Nanobody mutations against a Marine Group I Sm-like protein

The target is a putative snRNP Sm-like protein from Marine Group I, possibly a single domain of it.

Target sequence: MSDEITVELLKHINKSILVKLKNLKTINGILINFDPQMNLILDKVDDVTDKDKKIDLGKVVLRGDNILTVSLSSK

Starting nanobody: EVQLVESGGGLVQPGGSLTLSCAASGFTSTPRVMAWYRQAPGKKRELVAYISIGGNTIYMKSVKGRFTISRDNAKNSVYLQMNSLRAEDTAVYYCAAIWEEDNLMYWGQGTLVTVSS

Computed backbone of the complex, before any changes:
Amino acid sequence: MSDEITVELLKHINKSILVKLKNLKTINGILINFDPQMNLILDKVDDVTDKDKKIDLGKVVLRGDNILTVSLSSK
Amino acid sequence: EVQLVESGGGLVQPGGSLTLSCAASGFTSTPRVMAWYRQAPGKKRELVAYISIGGNTIYMKSVKGRFTISRDNAKNSVYLQMNSLRAEDTAVYYCAAIWEEDNLMYWGQGTLVTVSS
Repeated sequence: MSDEITVELLKHINKSILVKLKNLKTINGILINFDPQMNLILDKVDDVTDKDKKIDLGKVVLRGDNILTVSLSSK
Repeated sequence: EVQLVESGGGLVQPGGSLTLSCAASGFTSTPRVMAWYRQAPGKKRELVAYISIGGNTIYMKSVKGRFTISRDNAKNSVYLQMNSLRAEDTAVYYCAAIWEEDNLMYWGQGTLVTVSS
């Protein structure tokens, strides 16, 4: 995992991030931990794929190989 | 005005131990994240371990079980206890810190660790 990627992830520890999965679902949650394979632990996770129907997923362990994109911009 | 000052590097035999220290100054607040990176000759700099203000930690696979990161929030300091050192641990080790005030990563100048017979 490159230096630049880990720096950006560290800047977002305990902050909200948006993750688009390869199955095209979009989830939002607090970044708790990551590892070199981009496996993530997220807390207070919502499935926000459908803006009109948020689904509370709670705490999620997300495998890095299921990630399409991670949005790290602050809102 | 922000300074991160590493210490504790040196020459050590395989199987040996070292403790790296880093003191952070420039803000009166405690860093939200402190981390150790390392850069071996000819390689990219890589994250070794981090510790959040709440004590949450992660380690790279090759050091897990051998290295321990800890912090002293009163001194704005982070430590890396390195045990069972191997030749592949030879690198310049950099302290890094992120404060909530500006969310920028600050870097130390590095301390050299050489593991050799």

Numbering is sequential along each chain and follows no antibody scheme. The target site spans a helix bearing D3, T6, V7, L10 and K11, the adjoining I13 to K15, and a strand from I32 to D35.

In the starting nanobody, framework residues Y37, R45, L47 and W107 meet the helix, as do I98 and M105 of CDR3, while CDR2 reaches the strand. All structures and binding effects here are predictions, and none of these nanobodies has been made or assayed. Each candidate is built from and compared with the reference, the best design so far.

Candidate 1. E100→P and N103→I, both in CDR3, rank far lower than the start. In the reference, E100 forms a salt bridge with target K15, and N103 grazes target K11 and K15. The mutant cannot be placed reliably. Proline removes the charge and may also distort the loop.

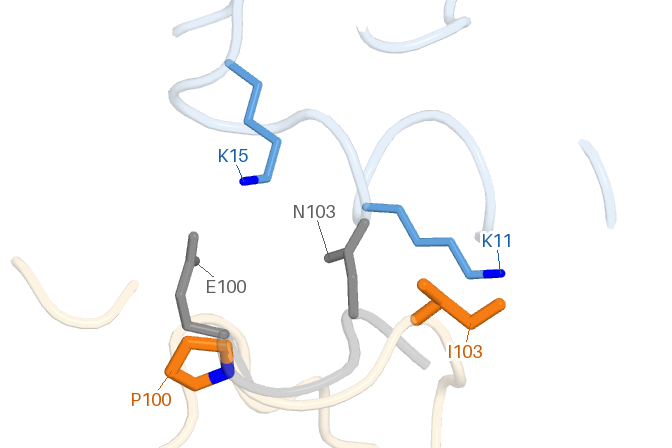
E100→P and N103→I overlaid on the reference pose near target K11 and K15, with old side chains gray, new ones orange and target residues blue. Each close-up shows one of several predicted models, with close polar atoms joined by dashes; the text goes by what most predictions agree on, which may be fewer bonds.

Candidate 2. With R32→Q in CDR1 and N56→Y in CDR2, the modelled interaction gets weaker. R32 hydrogen-bonds to the target backbone at K11 and I13, despite the nearby positive charge of target K15, while N56 skims target I32 and N33. No dependable pose emerges to show what the replacements do.

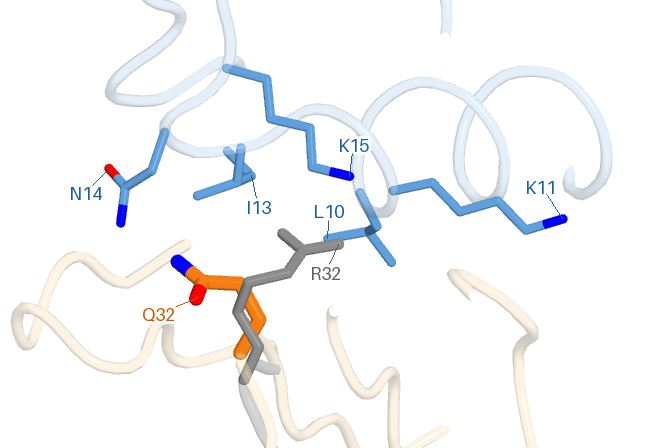
R32→Q beside target K11, I13 and K15.

Candidate 3. N56→A and N103→Y make the nanobody less likely to bind, by the model. Both asparagines sit at the fringe of the interface, and the mutant's placement is uncertain, so the contacts do not explain the drop.

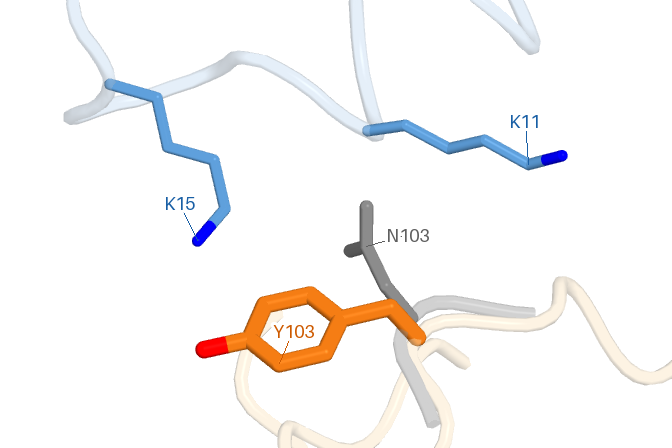
N103→Y overlaid on the reference pose, with target K11 and K15.

Candidate 4. Y50→R in CDR2 with L104→F in CDR3 is predicted to be very harmful. Y50 rests against target L10, I13 and F34 and hydrogen-bonds to target N33, whereas L104 hardly reaches target K11. The model finds no convincing arrangement, plausibly because a charged arginine suits that hydrophobic patch poorly.

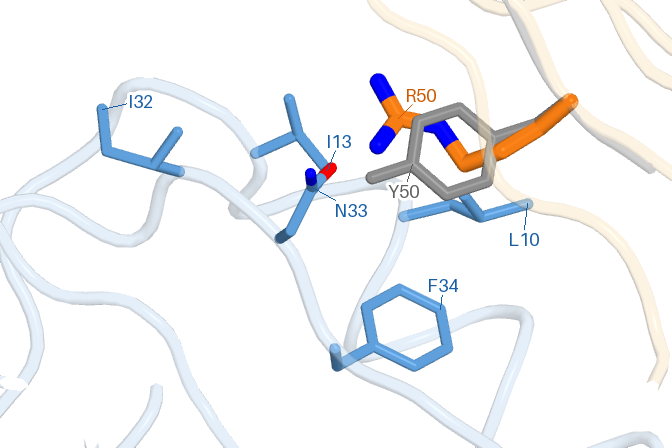
Y50→R superimposed on the reference pose among target L10, I13, N33 and F34.

Candidate 5. R32→G together with I98→L ranks lower. Glycine cannot supply the arginine's hydrogen bonds, and leucine reshapes a side chain that lies against target L10 and K11. Either could matter, but there is no trustworthy pose to inspect.

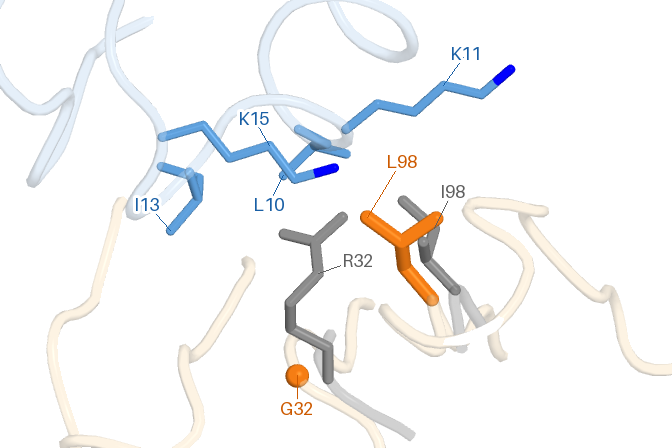
R32→G and I98→L with target L10, K11, I13 and K15.

Candidate 6. I58→N in CDR2 and I98→V in CDR3 strengthen the modelled interaction, and both enter the reference. I58 only leans on target F34 and D35. N58 still touches D35 and hydrogen-bonds to target N33 and the F34 backbone, suggesting that an amide suits this strand. The smaller V98 keeps target K11 but gives up L10, and binder R32 now presses against target K15. Neither mutation can be credited alone.

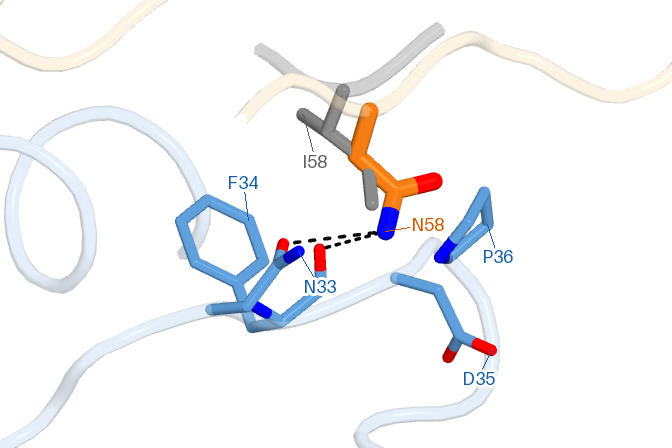
I58→N alongside target N33, F34 and D35.

Candidate 7. S52→L in CDR2 and V98→W rank far below the new reference. S52 just brushes target I13, and V98 sits against target K11. Both replacements add bulk, so crowding is plausible, though the mutant has no reliable placement to confirm it.

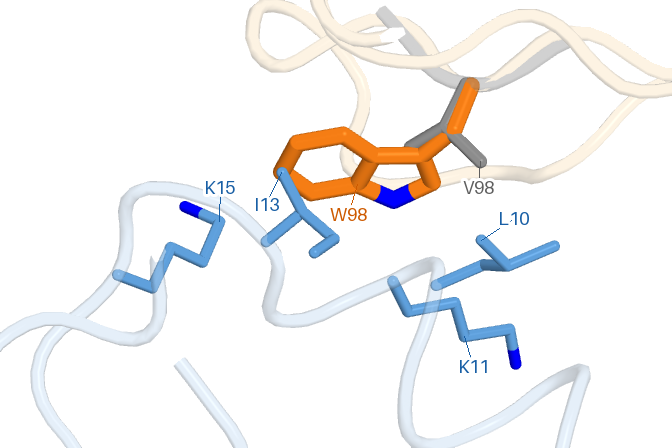
V98→W overlaid on the reference pose near target L10 and K11.

Candidate 8. S52→A with N103→E is predicted to be harmless, ranking about level, and neither is kept. A52 stays marginal, near target I13 and N14. Where N103 rests on target K11, E103 bonds to it through its own backbone and also touches target S74, with no evident net gain.

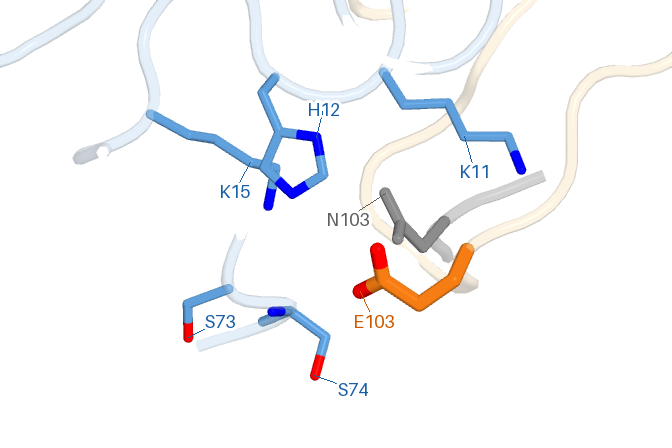
N103→E with target K11, K15 and S74.

Candidate 9. R32→N and the CDR2 mutation G54→N rank higher, and this design becomes the reference. N32 retains the hydrogen bond to the target's I13 backbone, drops the one to K11 and gains one to N14. N54 also bonds to target N14, where glycine has no lasting contact. Binder V33 now meets target L10, and N58 settles against target F34. Less repulsion from target K15 may help, but candidates 2 and 5 also remove the arginine and rank lower, so the shared hold on N14 may matter more.

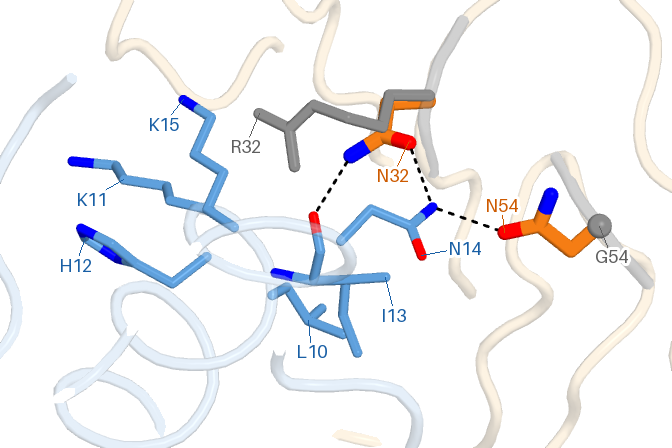
R32→N and G54→N around target I13, N14 and K15.

Candidate 10. After N58→F and V98→I, the modelled interaction is much weaker. F58 lies on target D35 and P36 without the asparagine's hydrogen bonds to the strand. I98 regains target L10, but binder V33 loses it, and binder Y37 loses its bonds to target T6 and the V7 backbone. The added hydrophobic surface seems a poor substitute for these polar contacts.

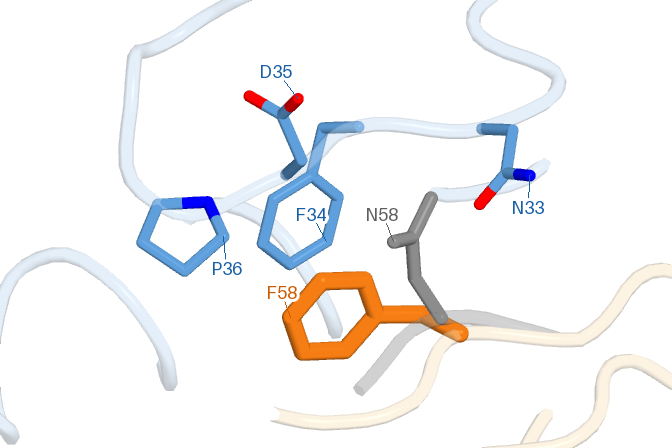
N58→F beside target N33, F34, D35 and P36.

Candidate 11. N32→W and N56→W are predicted to be harmful. W32 covers target N14 and K15, and W56 extends a faint contact into packing with target I32, N33 and I41. However, the hydrogen bonds of binder N32 disappear, as does the bond from N54 to target N14, and the extra packing apparently fails to compensate.

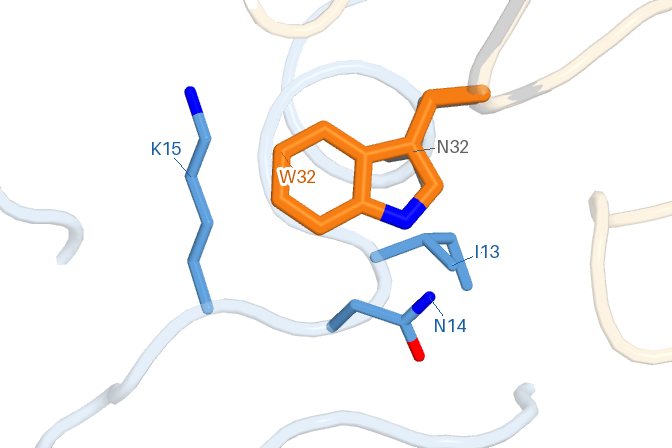
N32→W next to target I13, N14 and K15.

Candidate 12. The CDR1 pair N32→R and A35→V ranks far lower. Arginine recovers the bond to the target's K11 backbone, but gives up the N14 bond and returns a positive charge beside K15. V35 presses on target L10, which alanine scarcely reaches. Binder V33 loses L10 and Y37 loses its bonds to the helix, perhaps because the valine shifts the fit.

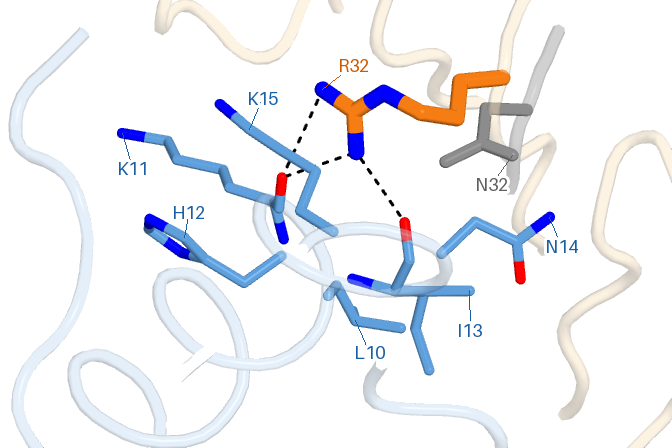
N32→R with target K11, I13, N14 and K15.

Candidate 13. With N32→K and N54→G, binding is much less likely, by the model. K32 bonds to the target backbone at K11 and I13, but neither mutated position now bonds to target N14, which supports a role for that contact. Binder Y37 also loses its bond to the target's V7 backbone, while L47 parts from target L10 and N58 stops packing against target F34.

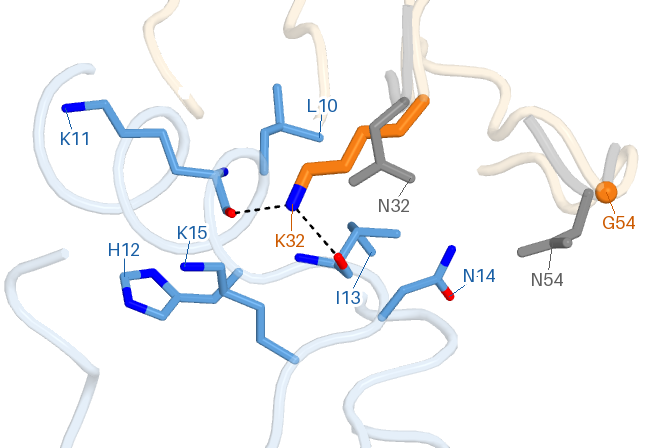
N32→K and N54→G near target K11, I13 and N14.

Candidate 14. N32→R plus N58→G greatly weakens the modelled interaction. R32 again sits close to the like-charged target K15, and neither it nor N54 bonds to target N14. G58 merely grazes target N33, lacking the amide that holds the strand. Disturbing both polar patches probably accounts for the fall.

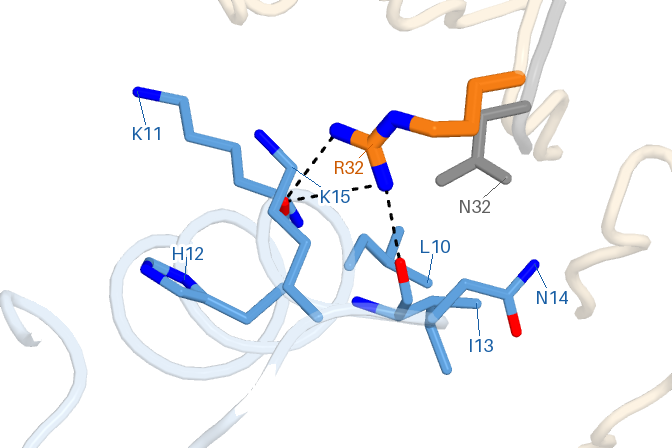
N32→R shown with target I13, N14 and K15.

Candidate 15. Y50→F and the CDR3 mutation M105→E are predicted to be strongly harmful. F50 preserves packing with target L10, I13 and F34, but without the hydroxyl it loses the bonds to N33 and the F34 backbone. E105 keeps target V7, loses L10 and brings a charge to a hydrophobic surface. Binder V33's contact with L10 and Y37's helix bonds also go. Either mutation could be responsible.

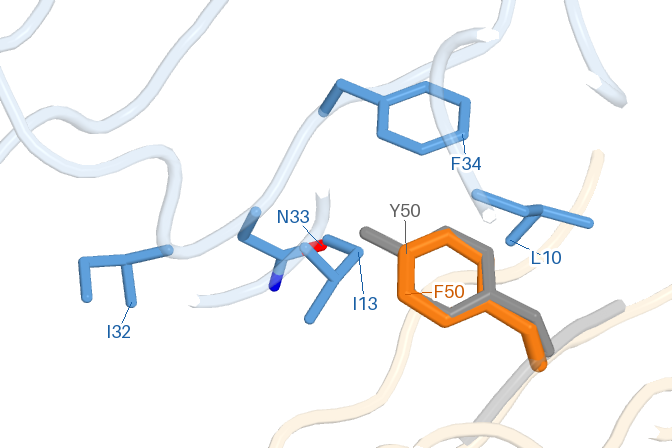
Y50→F among target L10, I13, N33 and F34.

Candidate 16. S52→D with N103→S ranks far lower. S103 keeps the same backbone-mediated bond to target K11. D52 moves from the serine's glancing touch to full contact with target I13 and bonds to target N14, while binder N54 loses its N14 bond. Aspartate may be displacing a better partner, though its effect is not isolated.

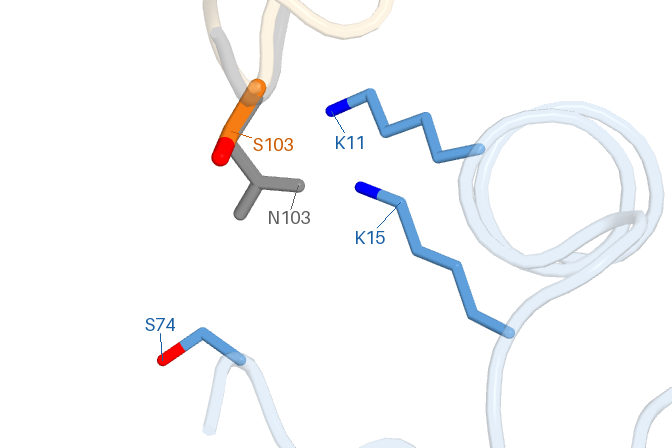
N103→S near target K11, K15 and S74.

Candidate 17. N54→T and V98→W leave the modelled interaction far weaker. T54 hardly reaches target N14, and binder N32 loses its bonds to N14 and the target's I13 backbone. W98 lies on target K11, as valine does. Binder E100 gains a salt bridge with target K15, seemingly too little to offset the losses.

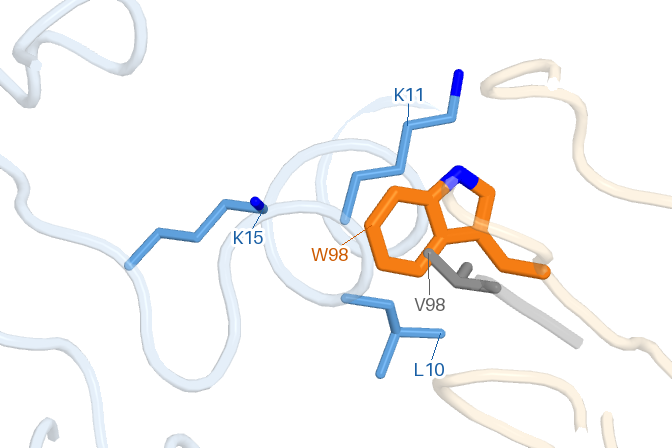
V98→W with target L10, K11 and K15.

Candidate 18. S52→T and N58→E make the design much less likely to bind, by the model. S52 is only lightly in touch with target I13, whereas N58 bonds to the strand. Glutamate cannot donate hydrogen bonds as the amide does and may repel target D35, but without a credible pose this remains an inference.

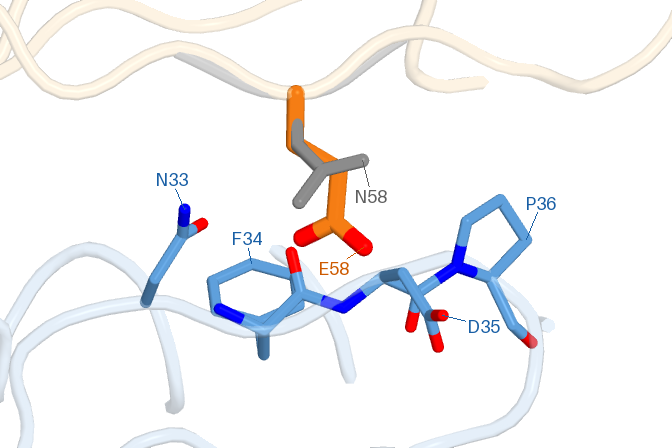
N58→E overlaid on the reference pose beside target N33, F34 and D35.

The best design overall is candidate 9, carrying R32→N, G54→N, I58→N and I98→V. It ranks far higher than the start, and its interface is predicted with moderate confidence.

Final sequence: EVQLVESGGGLVQPGGSLTLSCAASGFTSTPNVMAWYRQAPGKKRELVAYISINGNTNYMKSVKGRFTISRDNAKNSVYLQMNSLRAEDTAVYYCAAVWEEDNLMYWGQGTLVTVSS

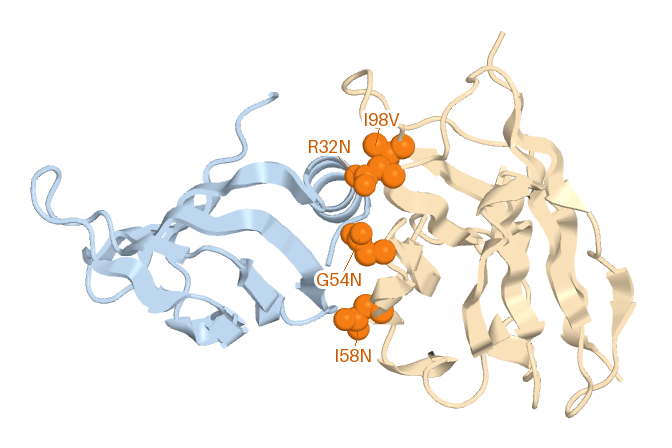
The final complex, with the target pale blue, the nanobody pale orange and side chains that differ from the start as orange spheres.

The predictions favor a hydrophobic center bordered by compact, neutral hydrogen-bonding groups. Binder V33, Y37, L47, Y50, M105 and W107 together cover target V7, L10, I13 and F34. The tyrosines add hydrogen bonds, and binder R45 pairs with target D3. At the border, the model prefers asparagine at binder positions 32 and 54, facing target N14, and at 58, facing target N33 and the F34 backbone, alongside a small valine at 98.

Because the mutations come in pairs, single-position preferences are inferred. On that basis, the predictions argue against positive charge at binder position 32, charge at 50 or 105, bulk at 98, large or acidic side chains at 52 or 58, and trading the border's hydrogen bonds for aromatic packing.